A glycine, with no side chain to cover its backbone, sits among hydrophobic residues in a beta strand of the arginine repressor, the target of this nanobody series. All structures and binding outcomes here were computed rather than measured.

Target sequence: MSTKQYRQETIRKMIEQGHFHTQREIIAVLTKKGIQINQGTLSKDFKALHVLKIRASDGRFKYVIPRYYSSETQDELVEREVRDFVAGVEDATNMVVLKTSAGHASGVCETIDRAAWPEVVGTIAGENTILLISKSPQQAKKLKKRIEKILEDKRDTL

Starting nanobody: QVQLQESGGGLVQPGGSLRLSCAASGFTFSNYSMSWVRQAPGEGREWVSYIDFNSTLIYYADSVKGRFTIARDNVKNTLYLLMDSLKSDDTAVYYCARSRRFSFRYGNLDTLAVWGQGTQVTVSS

Predicted complex (target, then binder):
């Protein structure tokens, strides 16, 4: 693996597994890993890796790799997409409502569809809202718990 | 330790203005929707206003619409209530309150999990 290939694979895994809001944060972590890089080189690496800067559900910007270019498994991708873009979850009888970052509902919804969760009969996405339909109120509560568990893996940082 | 600390209350004449602040600590402020709730002397608690995680959805009780403005600063971890055109009926202890994690429901006190100590607002007639 070349120095460029190693650097770029390191950046890919950092972005897929972590939460980075600025380029400075990414450079700091790379420095700790023994990789010296300036912002110009990082910017070129971002282009090569298809890194996007998006507005996450908490209103802060963060760096992501779109699911089409991700090396994550389907399970990892579902969990990351929910963590990155879902801000709230509520059940209503046999339905679960998700609130997402604007413009991300359809992508998250497609990822949930591919997960084939047994609690989900069907889904519909708007611009910032996903409706998940379950067979029963009990299944909807189970589905809500699944989503809450994924969202609880976000750390409350100080 | 999760804490909400209100400030900015005081004595004001009718028609006056006050700005309340609520400093949040011990949790990731931007993950939670926030509310203001007030309690007048001898009364139950009344929900006043709500703001979601990123200030996209904002709601007010009818009694304060057009006079009160809720805002948040997710960088400073602070919730605000700007109160204009104050009336004697606005006299109350005002509480900052935080939702349960990931909840976006509003308008009902059972949606609120964490409360501040309150700050007194007195509008003398």

Numbering runs sequentially along each chain, not by an antibody scheme. Each variant was made from the reference, the best design up to that point, and compared with it. The starting design had no reliable predicted pose.

With Phe53Arg and Asn54Ser in CDR2 and Phe102Pro in CDR3, the target was predicted to be engaged less well than by the reference. Two aromatic rings were lost, but neither design could be placed reliably, so contacts offered no explanation.

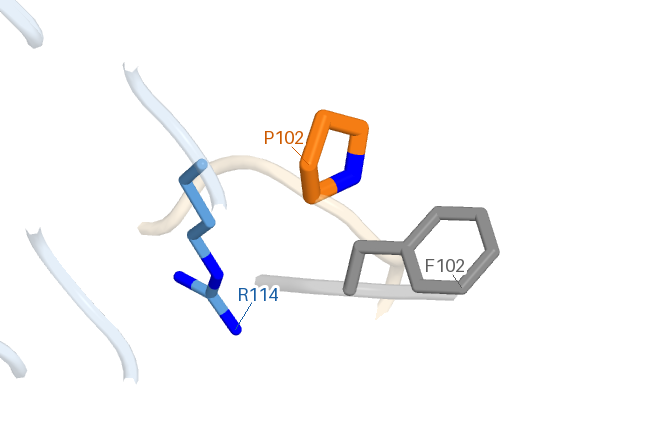
Phe102Pro, with the old binder laid onto the new pose, the old side chain gray, the new one orange and target Arg114 blue. Each close-up shows one of several predicted models, with close polar atoms joined by dashes; the description keeps to bonds found in a majority of the models.

The sequence containing Phe104Lys, in CDR3, was predicted to bind more loosely. A charge replaced a ring, again without a trustworthy pose to interpret, and the starting design remained the reference.

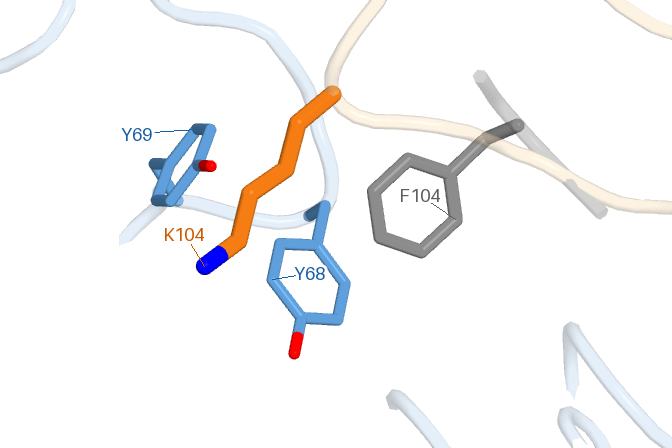
Phe104Lys with target Tyr68 and Tyr69, the old binder overlaid on the new pose.

Following Thr28Val in CDR1 and Asp52Ser in CDR2, the nanobody was predicted to bind far more strongly. It now had a defined pose, in which Ser52 grazed target Ala87 and Val28 made no consistent contact. Removing a carboxylate beside a hydrophobic strand seemed the likelier cause, though neither change was tested alone. Both were carried forward.

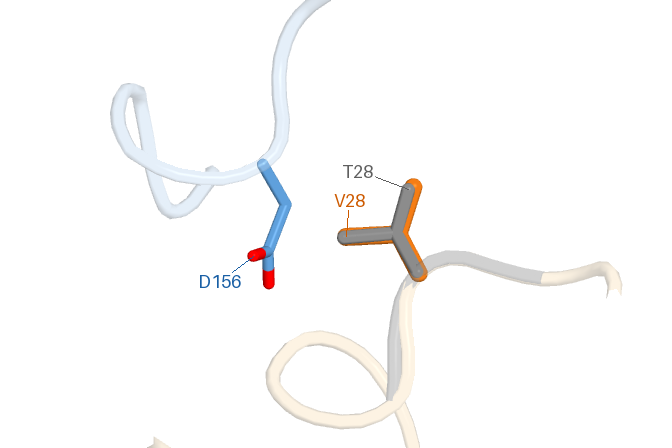
Thr28Val with target Asp156, the old binder overlaid on the new pose.

Val28Thr, Thr56Ile in CDR2 and Arg101Lys in CDR3 together helped predicted binding. Thr56 had only brushed target Ala87, whereas the larger, nonpolar isoleucine lay against target Phe85, Ala87 and Ser101. Arg101 had formed salt bridges with target Glu148 and Glu152, and lysine kept only the latter. Position 28 still had no lasting contact. Better hydrophobic packing plausibly drove the gain, and this variant became the reference.

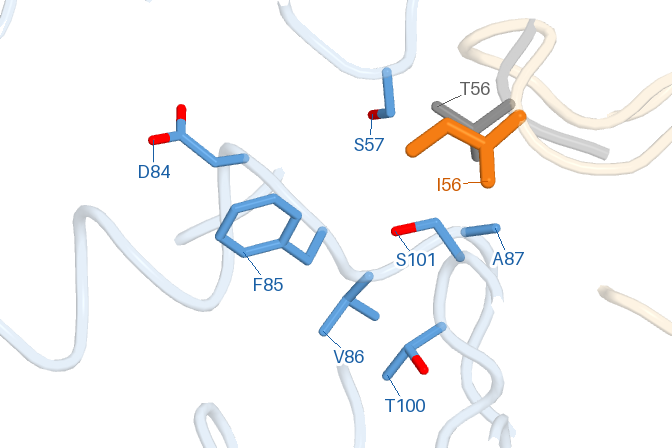
Thr56Ile with target Phe85, Ala87 and Ser101.

With Asn31Tyr in CDR1 and Phe53Val, the nanobody was expected to bind less avidly. Tyr31 rested on target Glu152, which asparagine had scarcely reached. However, Phe53 had covered target Ala87 and Leu151, and the shorter valine only skimmed Ala87. That loss probably outweighed anything the tyrosine added.

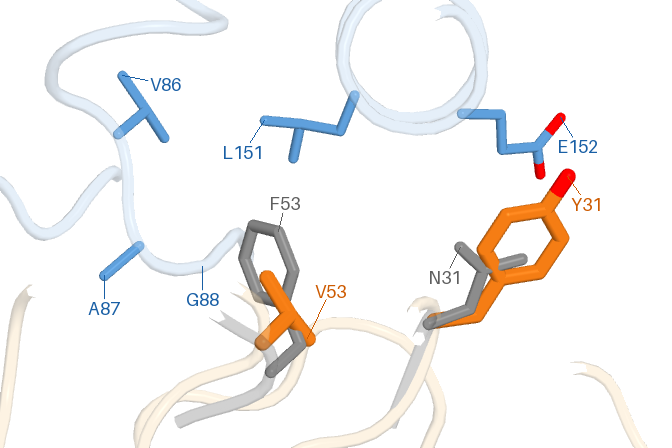
Phe53Val and Asn31Tyr with target Ala87, Leu151 and Glu152.

With Ile56Ser and Lys101Asp in place, modelled engagement was far worse than for the reference. Serine lost target Phe85 and kept only glancing contact with Ala87 and Ser101. Aspartate gave up the salt bridge and put a negative charge beside target Glu148 and Glu152. Lost packing and repulsion could both have contributed.

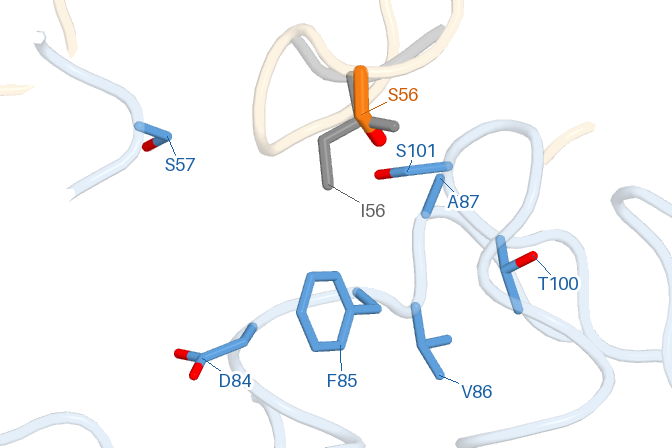
Ile56Ser with target Phe85, Ala87 and Ser101.

The sequence containing Asn31Thr and Phe102Tyr was computed to bind more loosely. Thr31 lost the light contact with target Glu152. Phe102 had made a main-chain hydrogen bond to the backbone of target Val89 while leaning on the target helix at Glu148, Leu151 and Glu152. Tyrosine preserved most of this, but hydrogen bonded to the Glu152 backbone instead of packing against that residue. The hydroxyl may have suited the site poorly, or the cost may have lain with Thr31.

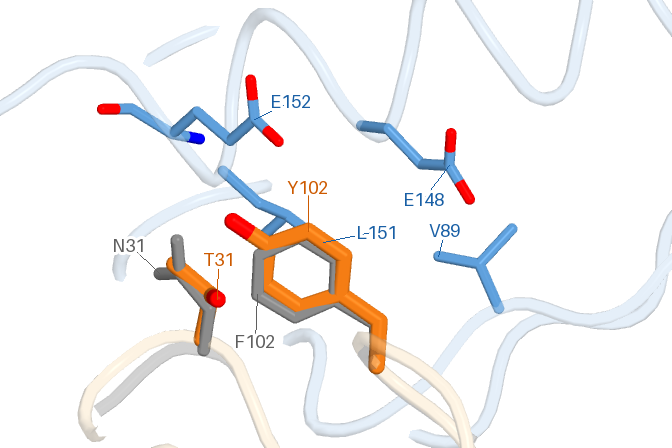
Phe102Tyr and Asn31Thr with target Val89, Glu148, Leu151 and Glu152.

Following Ile56Arg and Phe102Pro, predicted binding was far weaker, and no dependable pose remained. Arginine brought a charge to where isoleucine had met a largely nonpolar patch. Proline lacks both an aromatic ring and an amide hydrogen, so it could have disturbed the helix packing and the pairing with target Val89.

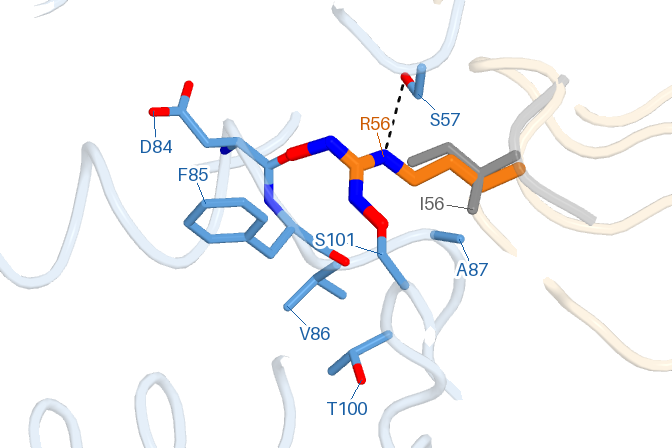
Ile56Arg with target Phe85, Ala87 and Ser101.

Arg105Gln, in CDR3, neither helped nor hurt predicted binding appreciably. Both side chains lay against target Glu90, and arginine had made no salt bridge there, suggesting that its charge mattered little. The reference kept Arg105.

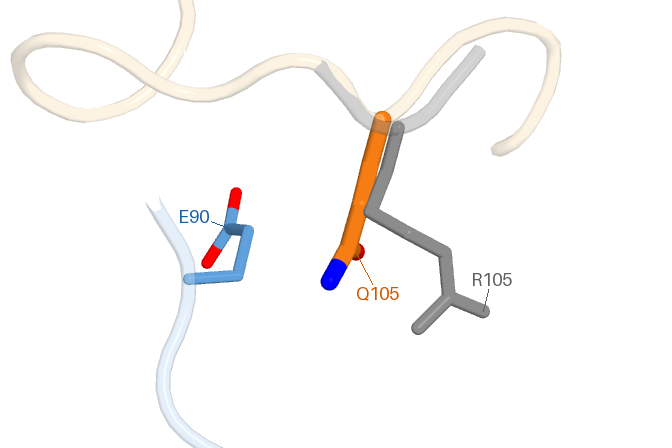
Arg105Gln with target Glu90.

With Ser30Thr, in CDR1, the nanobody was expected to bind more avidly. Serine had made no stable contact, but Thr30 formed a backbone hydrogen bond to target Lys154, and the binder's neighbouring Asn31 gained a hydrogen bond to the same lysine. The beta-branched side chain may have steadied the loop in a suitable conformation. This change was carried forward.

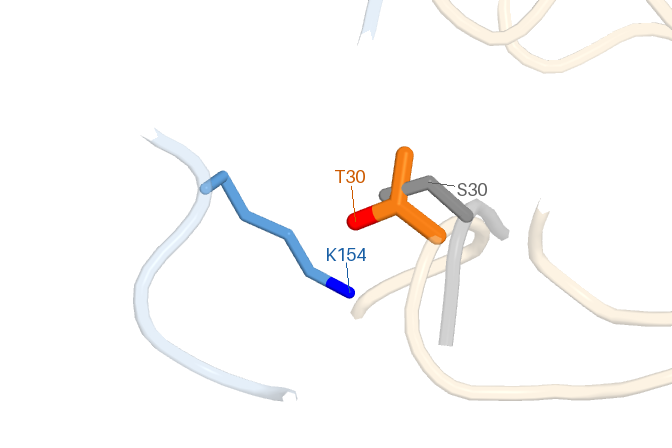
Ser30Thr with target Lys154.

With Thr30Trp, Asn31Tyr and Phe53Val in place, predicted engagement fell far below that of the new reference. Trp30 spread over target Leu151, Glu152 and Lys154, and Tyr31 met Glu152, but the hydrogen bonds to Lys154 disappeared. Val53 again fell short of target Leu151. Added aromatic bulk apparently could not make up for these losses.

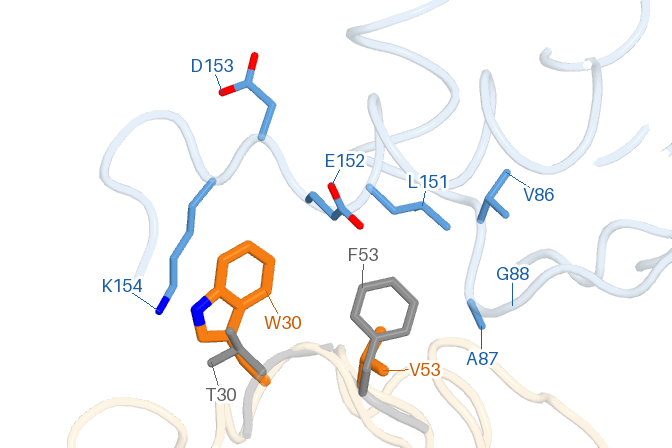
Thr30Trp and Phe53Val with target Ala87, Leu151, Glu152 and Lys154.

The sequence containing Thr30Ser, Asn31Arg and Phe102Gly was predicted to bind far more loosely. Arg31 gained a salt bridge with target Glu152, and the binder's Phe104 a backbone hydrogen bond to target Glu90. Against that, CDR1 let go of target Lys154, and glycine kept the pairing with target Val89 but none of the helix packing.

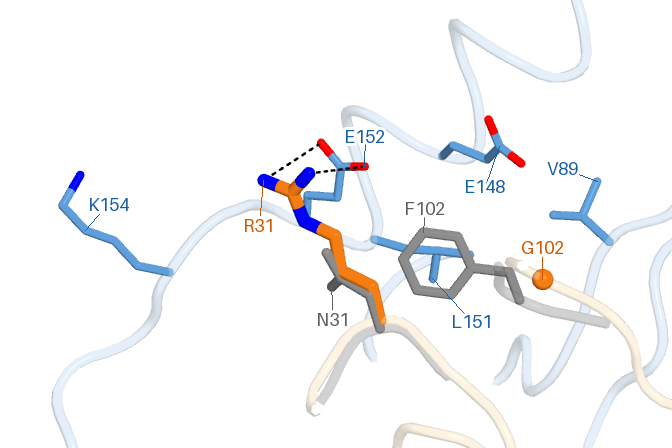
Phe102Gly and Asn31Arg with target Val89, Glu148, Leu151, Glu152 and Lys154.

Following Phe102Gly alone, computed binding was also far weaker. The bond to target Val89 survived and the one to target Glu90 reappeared, so backbone bonding did not seem sufficient without the ring. The binder's Thr30 and Asn31, though unchanged, lost their bonds to target Lys154, suggesting that the ring also helped position CDR1 against the target.

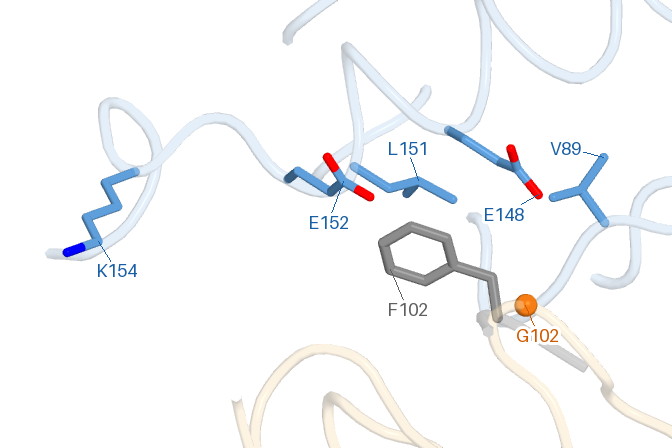
Phe102Gly with target Val89, Glu148, Leu151, Glu152 and Lys154.

Asn54Phe in CDR2, with Ser103Asn and Phe104Lys in CDR3, hurt predicted binding greatly. In the reference, Asn54 hydrogen bonded to the backbone of target Val86, Ser103 bonded to target Glu90, and Phe104 lay across target Gly88, Val89, Glu90, Val97 and Lys99. The variant could not be placed with confidence, nor the damage assigned to any one change.

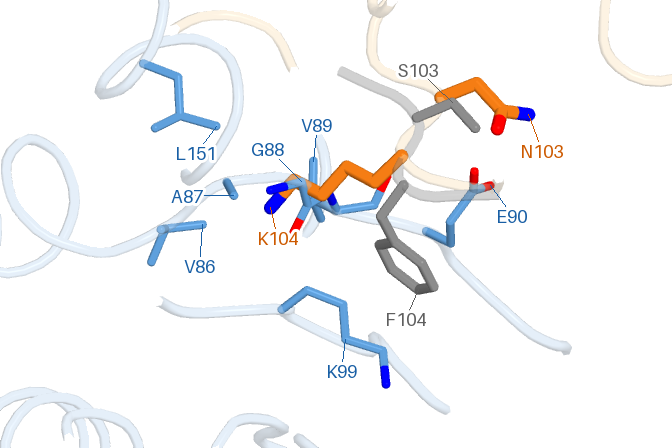
Phe104Lys and Ser103Asn with target Gly88, Glu90 and Lys99, the variant overlaid on the earlier pose.

With Phe102Lys, the nanobody was expected to bind far less avidly. Lysine kept the pairing with target Val89, touched target Leu151 and hydrogen bonded to its backbone. Yet it lost the packing against target Glu148 and Glu152 without forming a salt bridge to either, and the CDR1 bonds to target Lys154 vanished. Despite the nearby acids, this position appeared to prefer a flat ring to a flexible cation.

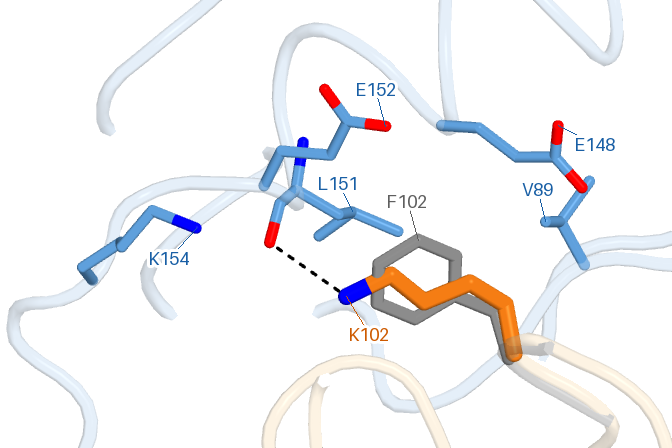
Phe102Lys with target Val89, Glu148, Leu151, Glu152 and Lys154.

With Phe104Asp in place, modelled engagement was far worse, and the pose became uncertain. Target Gly88 presumably left room for a ring to lie flat on the sheet. Aspartate would cover little of that surface and bring a like charge toward target Glu90.

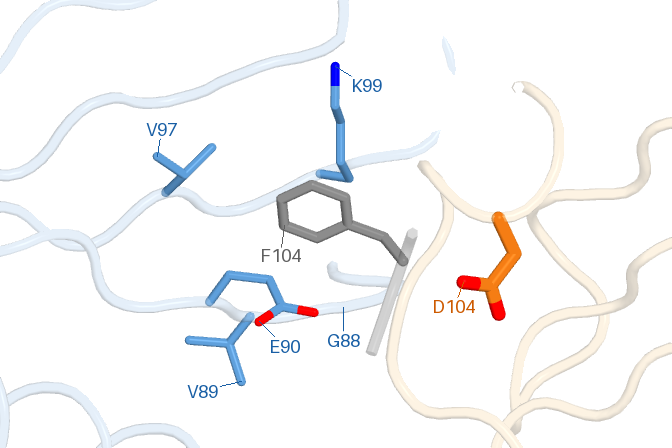
Phe104Asp with target Gly88, Glu90, Val97 and Lys99, the variant overlaid on the earlier pose.

The best design overall was the Ser30Thr variant, which also differed from the start by Asp52Ser, Thr56Ile and Arg101Lys. It had a confidently modelled interface and was predicted to bind far better than the starting nanobody.

Final sequence: QVQLQESGGGLVQPGGSLRLSCAASGFTFTNYSMSWVRQAPGEGREWVSYISFNSILIYYADSVKGRFTIARDNVKNTLYLLMDSLKSDDTAVYYCARSRKFSFRYGNLDTLAVWGQGTQVTVSS

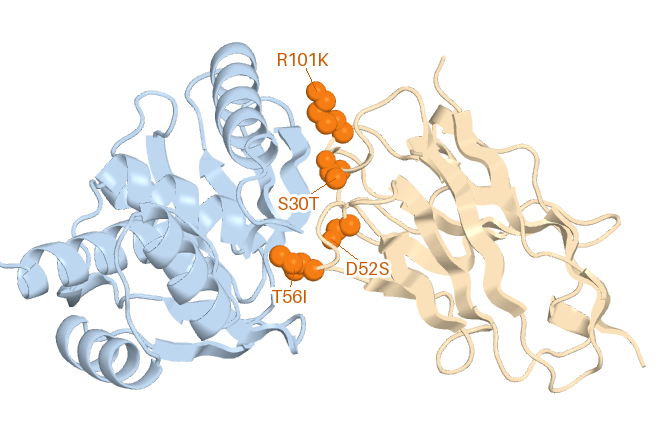
The final complex, with the target pale blue, the binder pale orange and side chains that differ from the start as orange spheres.

Against this target, the predictions favored phenylalanine at binder positions 102 and 104, the first packing against the target helix while pairing with the Val89 backbone, the second covering the sheet around target Gly88. These had the firmest support, from single changes. Combined changes pointed to bulky hydrophobes at 53 and 56 around target Ala87, a small neutral residue at 52, and a positive charge at 101 facing target Glu152. Thr30 and Asn31 were favored for hydrogen bonding to target Lys154. The binder's Asn54 and Ser103 supplied further hydrogen bonds and Leu57 further packing, though none was tested alone, while 105 tolerated glutamine. The predictions argued against acids at 52, 101 or 104, against shrinking or charging the hydrophobic anchors, and against trading the CDR1 hydrogen bonds for bulk.